# Substitutions in a minibinder for an Asgard ribonucleoprotein

The target is a ribonucleoprotein from the Asgard group.

Target sequence: MSSTAGSRFFKEMSGLLDAKIKVITKTKIYEGTLLGFDRNTMSIVLSNAEDDEGIEYIKIIIFGNNILELIETGKAFDLKALSDDLAKLFPKGEVTYSPEARSIMVLNKIKVTEYGVEGTGPLAERVRQVYDRFVEKLEKETISEEEMRLE

Starting binder sequence: SILKRMSVLDLLRRMKALYKAIMAIPDKKSPESQALRRMWRATKRRLMLARKGYPGINPNDPAAQ

The two are predicted to dock like this:
């Protein structure tokens, strides 16, 4: 039983080898390619990694006691879906999504990213209302009400 | 400042991970539990700010370099 459960965990972890992952730690977020892991400590090695401050690492070892989550990276934030929502409210061609820049431009004035809405004024407030509804949906899909209300 | 470089989705995932870690510590008064709770509250505060027009720092923005 524990051997079978341990084998399944090992198989899942091995499946992440050479995959791009995001590692949430107590202090930083790292993204990089998983090169290996230590089954006893759950320490990991990432290659070609970058932290959330933009600092790059050829290799970095992150000790298991500092790791909160390992996430196989898919779409981090569905900016395409958000751009479609925005396009419903603005004239054709006024909402431009750039996958390369990970951003949406509205009327060449308001910039929307997975980090928030950049801009001021009534236009920005309209964009922010759409963004807020999108984020509320994302919250419900990502975290429970209980987890949002720490006692 | 690490929090300003996290996306909205990263912040949500961080809160979920911190909640799990906090619930794994029965003694709410322990220094470890209290430190995690401070991190959780700071993370939630950052999330609320991002929604109120104080966006985080986008690493893909050339101007942020």
């Amino acid at each position: 039983m524990s051997s079978t459960a341990g084998s399944r965990f090992f198989k899942e972890m091995s499946g992440l080898l050479d995959a791009k992952i995001k590692v949430i730690t107590k202090t930083k977020i790292y993204e990089g390619t998983l090169l290996g892991f230590d089954r006893n400590t759950m320490s990991i090695v990432l290659s070609n990694a970058e932290d959330d401050e933009g600092i790059e690492y050829i290799k970095i070892i992150i000790f298991g006691n500092n790791i909160l989550e390992l996430i196989e990276t898919g779409k981090a934030f569905d900016l395409k879906a958000l751009s479609d929502d925005l396009a419903k409210l603005f004239p054709k061609g006024e909402v431009t999504y750039s996958p390369e820049a990970r951003s949406i431009m509205v009327l060449n004035k308001i910039k929307v990213t997975e980090y928030g809405v950049e801009g001021t004024g009534p236009l920005a407030e309209r964009v922010r209302q759409v963004y807020d509804r999108f984020v509320e949906k994302l919250e419900k899909e990502t975290i429970s009400e209980e987890e949002m209300r720490l006692e | 400042s690490i929090l300003k470089r996290m996306s909205v989705l990263d912040l949500l995932r961080r809160m979920k991970a911190l909640y799990k870690a906090i619930m794994a510590i029965p003694d709410k008064k322990s220094p470890e539990s209290q430190a995690l709770r401070r991190m959780w509250r700071a993370t939630k505060r950052r999330l609320m700010l991002a929604r109120k027009g104080y966006p985080g720092i986008n690493p893909n923005d050339p101007a942020a370099q």

Every structure and outcome here is computed; none is a laboratory measurement.

## Trial 1: Asp10Glu and Ala17Glu

What happens when the binder's first helix gains two glutamates?

Prediction: Binding is expected to improve. Asp10 forms a salt bridge with target Lys22, whereas the longer Glu10 hydrogen-bonds to target Thr33, Ser47 and Asn48. Glu17 gives up alanine's contacts with target Leu68 and Glu69. The extra reach at position 10 may explain the gain, though neither substitution is tested alone. Both enter the baseline.

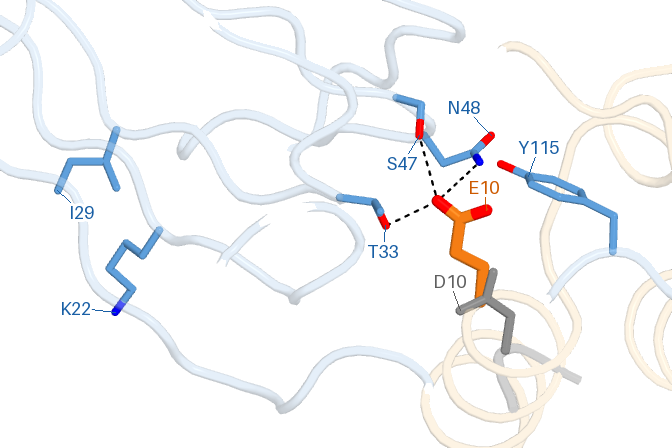
Asp10Glu, with the old side chain gray, the new one orange, and target residues including Lys22, Thr33, Ser47 and Asn48 blue. Dashes in these pictures mark polar contacts in a single prediction; the text goes by what most predictions agree on, which may be fewer bonds.

## Trial 2: Arg13Glu and Ile22Val

How does the first helix take a charge reversal and a smaller hydrophobic residue?

Prediction: The variant is predicted to bind far worse, so the baseline stands. Arg13 lies against target Lys20 and Gly74 and donates a hydrogen bond to the Lys75 backbone. Glu13 cannot donate that bond and only grazes target Thr142. Val22 preserves the contact with target Leu150, making position 13 the likelier cause.

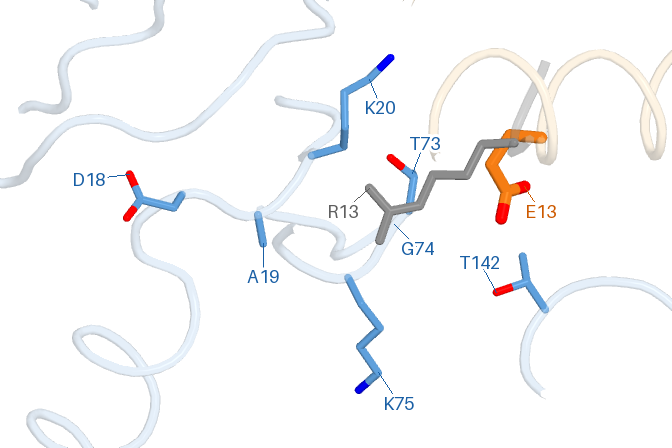
Arg13Glu with target Lys20, Gly74, Lys75 and Thr142.

## Trial 3: Trp40Val and Asn60Asp

What follows from valine in the second helix and aspartate in the tail?

Prediction: The pair is expected to hurt and is dropped. Trp40 hydrogen-bonds to the target's Glu147 backbone and covers Met148, Arg149 and Leu150. Valine, probably too small for this surface, only brushes target Glu151. Asp60 also loses asparagine's faint contacts with target Ala101 and Arg102.

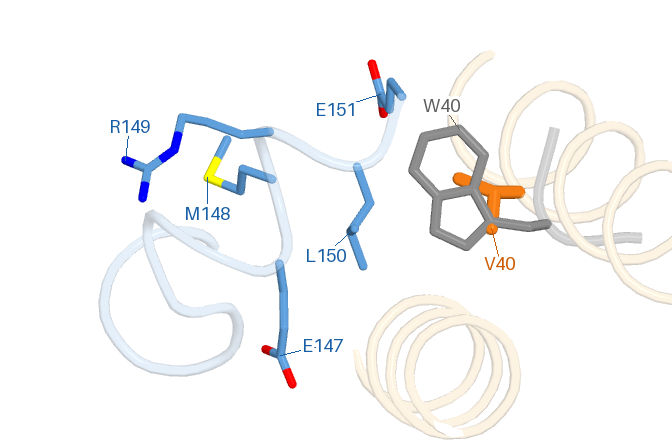
Trp40Val beside target residues Glu147 through Glu151.

## Trial 4: Arg14Asp and Lys52Arg

What if the first helix loses an arginine and the second gains one?

Prediction: Computed binding is much weaker, and the baseline stays. Asp14 loses a marginal contact with target Glu56, while position 52 goes from grazing target Arg128 to a backbone hydrogen bond with it. Elsewhere, binder Pro55 leaves target Gly116 and Glu118, and binder Gly56 loses its bond to target Tyr115. That loosening may matter, since the local changes explain little.

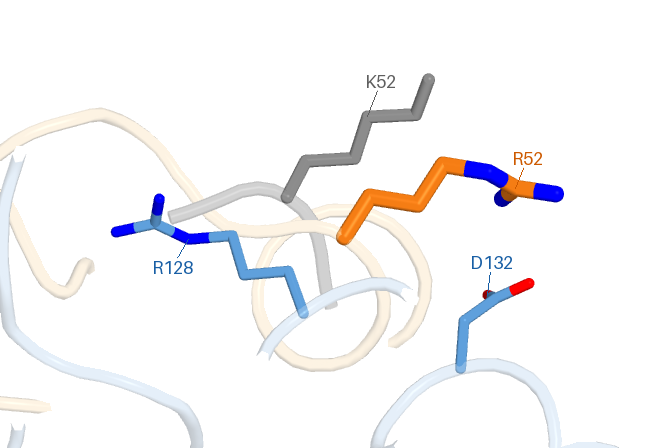
Lys52Arg with target Arg128 and Asp132.

## Trial 5: Leu9Tyr and Gly56Trp

How do aromatic rings fare in the first helix and the tail?

Prediction: They come out far behind in the model and are discarded. Leu9 nestles against target Ala76, Phe77 and Leu138. Tyr9 loses Phe77 and hydrogen-bonds to target Thr33, a partner that binder Glu10 gives up. Trp56 loses glycine's backbone bond to target Tyr115, and the binder shifts position. Added bulk at either site could be responsible.

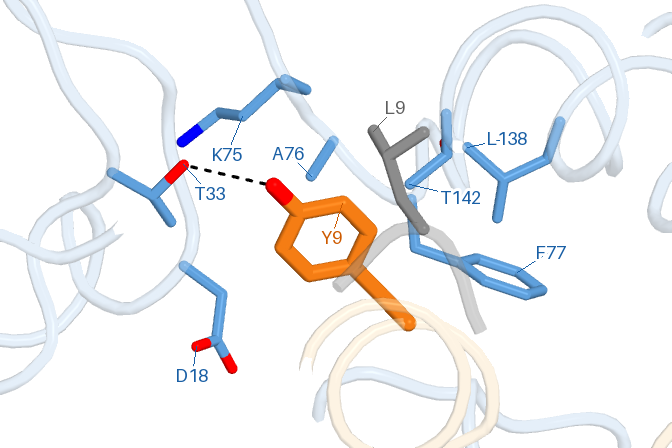
Leu9Tyr among target Thr33, Ala76, Phe77 and Leu138.

## Trial 6: Leu12Phe and Glu17Ala

What comes of enlarging one residue in the first helix and returning another to alanine?

Prediction: Expected binding is about the same, and the baseline is retained. Leu12 meets target Leu138 and Glu139; Phe12 spreads across target Val135, Glu139, Thr142, Ile143 and Met148. Neither residue at position 17 has a lasting partner. Broader contact need not bring a net gain.

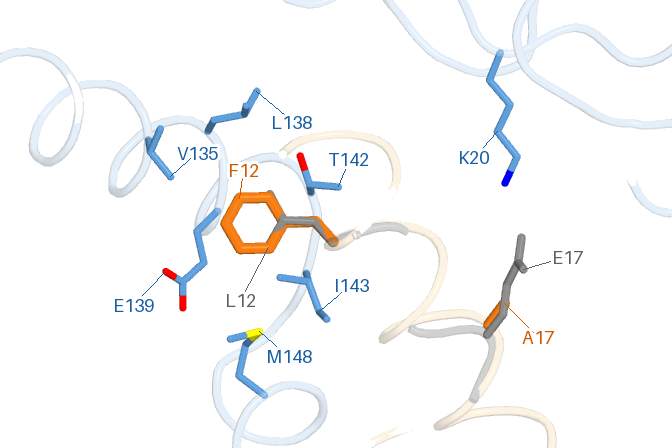
Leu12Phe and Glu17Ala with target Val135, Leu138, Glu139, Thr142 and Met148.

## Trial 7: Ser7Met and Tyr19His

What do methionine just before the first helix and histidine within it do?

Prediction: By the model, this variant is far less likely to bind, and it is set aside. In the baseline, Ser7 sits against target Glu114 and Tyr115, while Tyr19 hydrogen-bonds to target Glu146 and touches Glu147 and Leu150. The variant cannot be placed reliably, so crowding at position 7 and lost reach at 19 are only possibilities.

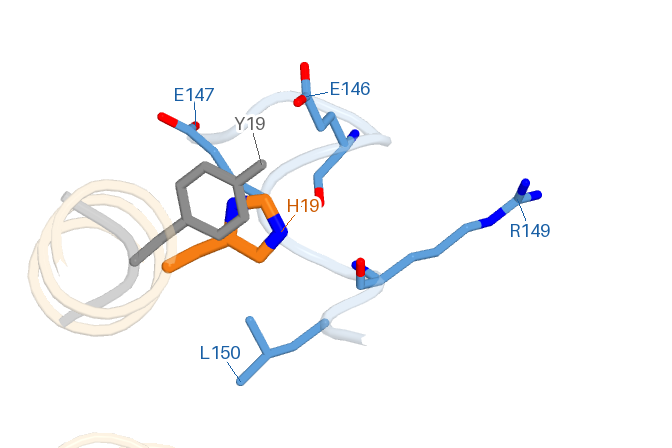
Tyr19His overlaid on the baseline pose, near target Glu146, Glu147 and Leu150.

## Trial 8: Ala50Ile and Arg51Lys

How do these neighbouring substitutions in the second helix affect the design?

Prediction: The pair is predicted to bind better and joins the baseline. Like alanine, Ile50 only skims the target, though it now approaches Arg128 and Tyr131. Arg51 forms salt bridges with target Asp132, Glu136 and Glu139; Lys51 keeps the Glu139 bridge and rests against Asp132. These contacts offer no clear reason for the gain.

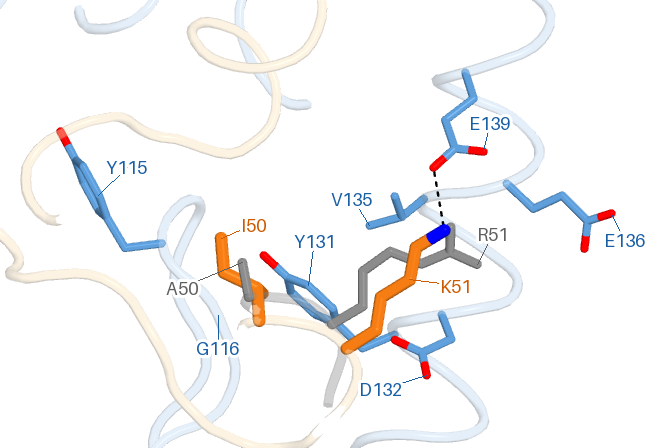
Ala50Ile and Arg51Lys with target Tyr131, Asp132, Glu136 and Glu139.

## Trial 9: Val8Met and Trp40Ile

What if each helix trades one hydrophobic residue for another?

Prediction: Modelled binding is far weaker, so neither is kept. Met8 retains valine's contacts with target Phe77, Tyr131 and Val135 and its backbone bond to Glu114. Ile40 keeps none of tryptophan's hold on target Glu147 through Leu150. As in trial 3, the missing indole ring is the likely problem.

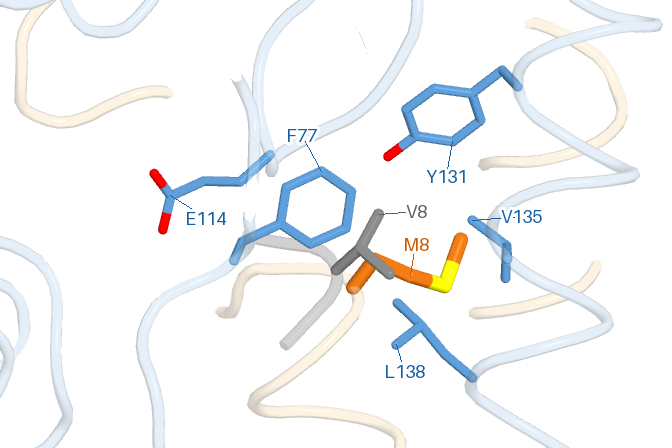
Val8Met among target Phe77, Glu114, Tyr131 and Val135.

## Trial 10: Val8Ser

Does a small polar residue at the start of the first helix change anything?

Prediction: It comes out about level in the model, and Val8 stays. Ser8 loses the contact with target Phe77 but still touches Val135, keeps the backbone bond to Glu114 and hydrogen-bonds to Tyr131. The new bond may offset the smaller nonpolar surface.

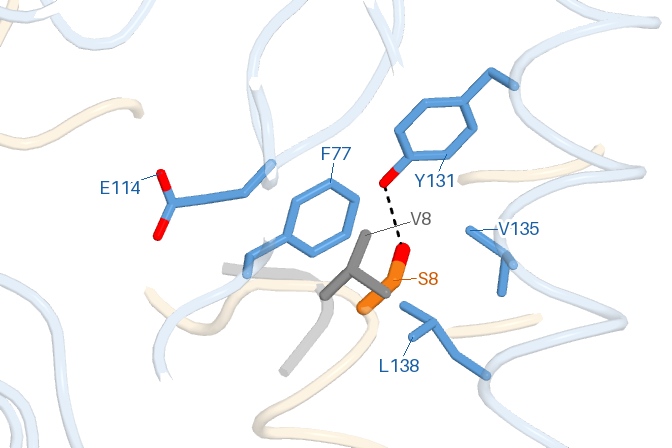
Val8Ser with target Phe77, Glu114, Tyr131 and Val135.

## Trial 11: Leu12Thr and Gly56Trp

What happens when tryptophan in the tail accompanies threonine in the first helix?

Prediction: The pair is expected to hurt badly, leaving the baseline in place. There, Leu12 touches target Glu139 and Thr142, and Gly56 bonds to the backbone of target Tyr115. No dependable arrangement emerges for the variant. Both Trp56 variants fare poorly, suggesting that this loop needs glycine's compactness or flexibility, but each carries a second substitution.

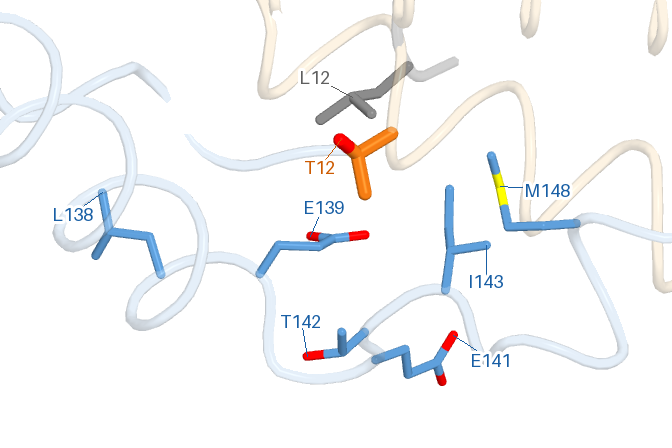
Leu12Thr near target Leu138, Glu139 and Thr142.

## Trial 12: Lys16Trp

How does a large ring compare with a positive charge midway along the first helix?

Prediction: Tryptophan is predicted to bind worse, so lysine remains. Lys16 lies along target Ile143 and forms a salt bridge with Glu147; Trp16 makes only a backbone hydrogen bond there. Binder Trp40 also loses its bond to target Glu147. A slender, positive side chain seems to suit this acidic stretch better.

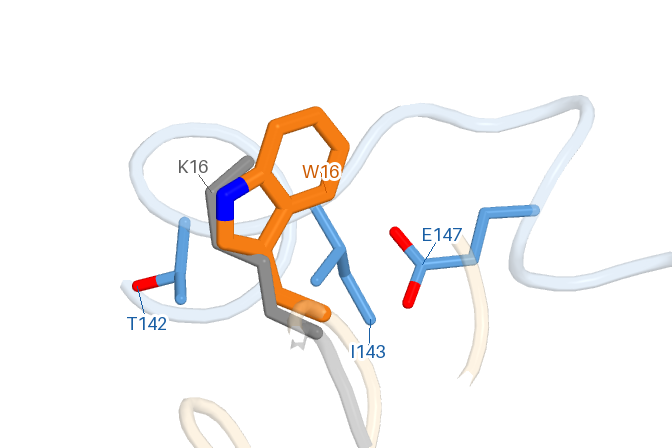
Lys16Trp beside target Thr142, Ile143 and Glu147.

## Trial 13: Arg5Lys and Arg41His

What is the effect of replacing arginines in the opening loop and the second helix?

Prediction: Computed binding hardly changes, and the baseline carries on. Either residue at position 5 just brushes target Tyr115. Arg41 has no stable partner, and His41 only grazes target Leu150. Both positions appear peripheral.

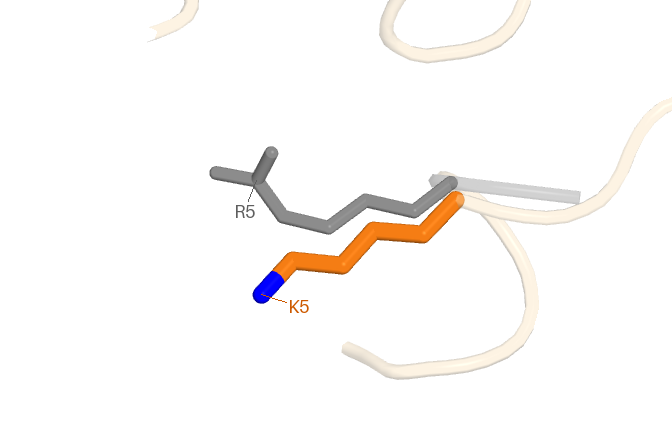
Arg5Lys, with no target residue close enough to draw.

## Trial 14: Ile57Lys

What does a positive charge do in place of this hydrophobic tail residue?

Prediction: The design is about as likely to bind as before, by the model, and Ile57 stays. Both side chains make only glancing contact with target Tyr115, which probably explains why their chemistry matters little.

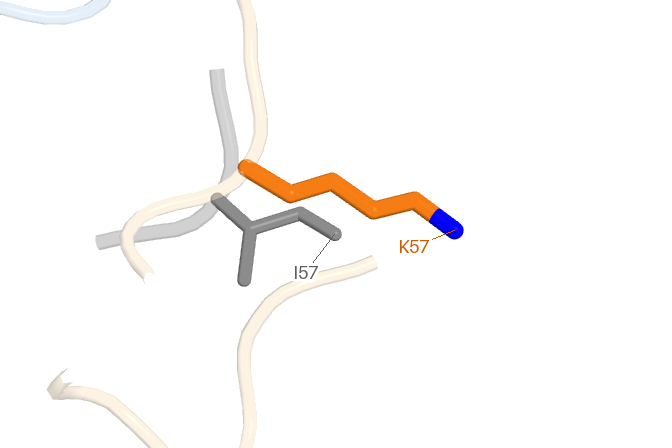
Ile57Lys, with no target residue near enough to show.

## Trial 15: Ile2Arg and Glu10Ile

What if the opening loop gains a charge while the first helix loses one?

Prediction: The variant falls far behind in predicted binding and is dropped. Position 2 has no lasting contact before or after. Ile10 cannot make glutamate's hydrogen bond to target Ser47, and binder Val8 loses its backbone bond to target Glu114. Removing the polar anchor at position 10 is the more plausible cause.

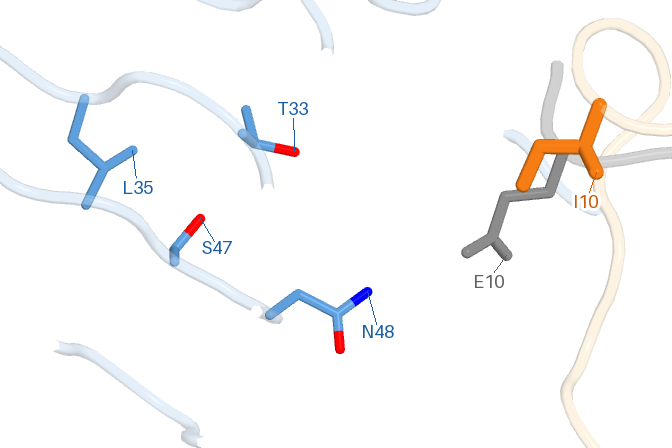
Glu10Ile with target Thr33, Leu35, Ser47 and Asn48.

## Trial 16: Pro59Met

How does the tail respond when rigid proline becomes flexible methionine?

Prediction: The substitution is expected to help and enters the baseline. Met59 keeps proline's contact with target Tyr115 and also reaches Leu35. Binder Asn60 now meets target Arg102 and hydrogen-bonds to Glu114, while binder Gln65 bonds to target Lys59. Binder Asp61 no longer sits near the like charge of target Glu118. A longer nonpolar side chain and a freer backbone may together settle the tail.

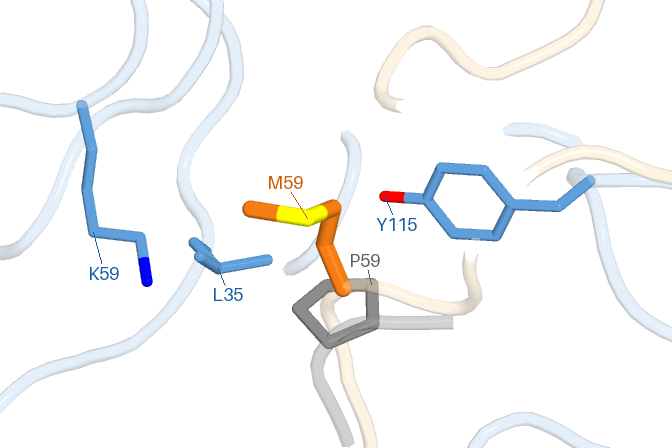
Pro59Met with target Leu35, Lys59 and Tyr115.

## Trial 17: Glu10Arg and Trp40Leu

What results from reversing a charge in the first helix and shrinking a residue in the second?

Prediction: Expected binding is much weaker, and neither substitution is adopted. The variant's placement is too uncertain to read contacts from. It probably forfeits Glu10's bonds to target Thr33, Ser47 and Asn48, Trp40's grip on target Glu147 through Leu150, or both.

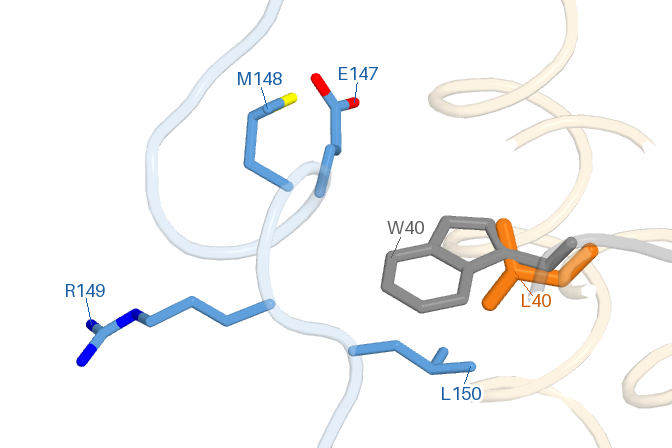
Trp40Leu overlaid on the baseline pose, beside target Glu147 through Leu150.

## Trial 18: Ser7Trp

What does tryptophan do immediately before the first helix?

Prediction: The model makes binding far less likely, so serine stays. Ser7 fits against target Glu114 and Tyr115, whereas the variant finds no trustworthy position. Together with the methionine variant in trial 7, this suggests there is little room here.

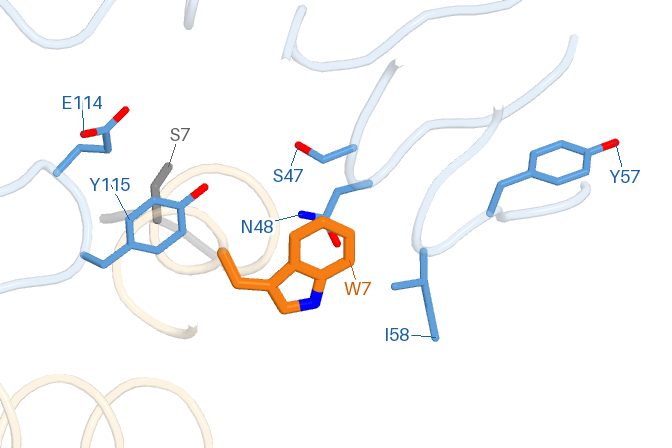
Ser7Trp overlaid on the baseline pose, near target Asn48, Ile58, Glu114 and Tyr115.

## The resulting design

The best design comes from trial 16 and carries Asp10Glu, Ala17Glu, Ala50Ile, Arg51Lys and Pro59Met. It is predicted to bind far better than the start, with a confidently modelled interface.

Final binder sequence: SILKRMSVLELLRRMKELYKAIMAIPDKKSPESQALRRMWRATKRRLMLIKKGYPGINMNDPAAQ

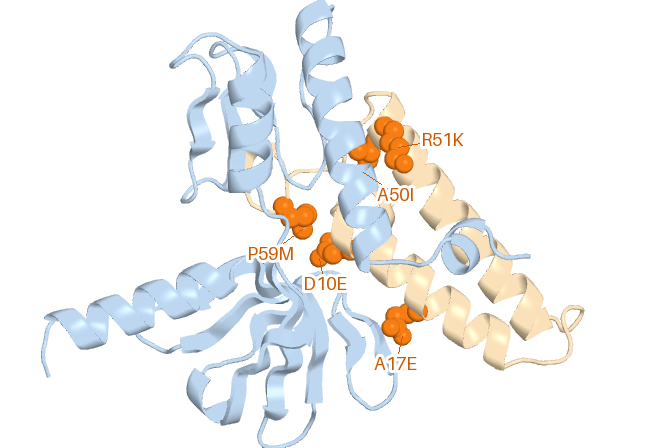
The final complex, with the target pale blue, the binder pale orange and side chains that differ from the start as orange spheres.

## What does this target want from a binder?

Along the binder's first helix, the predictions favor long, charged side chains: Glu10 to accept hydrogen bonds from target Thr33, Ser47 and Asn48, Arg13 to reach the target's Lys75 backbone, and Lys16 to pair with target Glu147. Of these, only Lys16 is tested alone. Binder Val8, Leu9 and Leu12 supply nonpolar contact, though serine is tolerated at 8 and, apparently, phenylalanine at 12.

Against the target's C-terminal stretch, they favor aromatic residues that can hydrogen-bond, Tyr19 and especially Trp40. Every variant replacing Trp40 with an aliphatic residue falls behind, although each has a second substitution.

Farther along the binder, they favor Ile50 together with Lys51, which pairs with target Glu139, then Gly56 bonded to the target's Tyr115 backbone and a flexible, nonpolar Met59 reaching target Leu35. Binder positions 5, 17, 41 and 57 seem more permissive.

The predictions argue against bulk at binder position 7 and tryptophan at 16. Less certainly, they argue against large rings at 9 and 56, nonpolar or positive residues at 10, acids at 13 and 14, and smaller side chains at 40.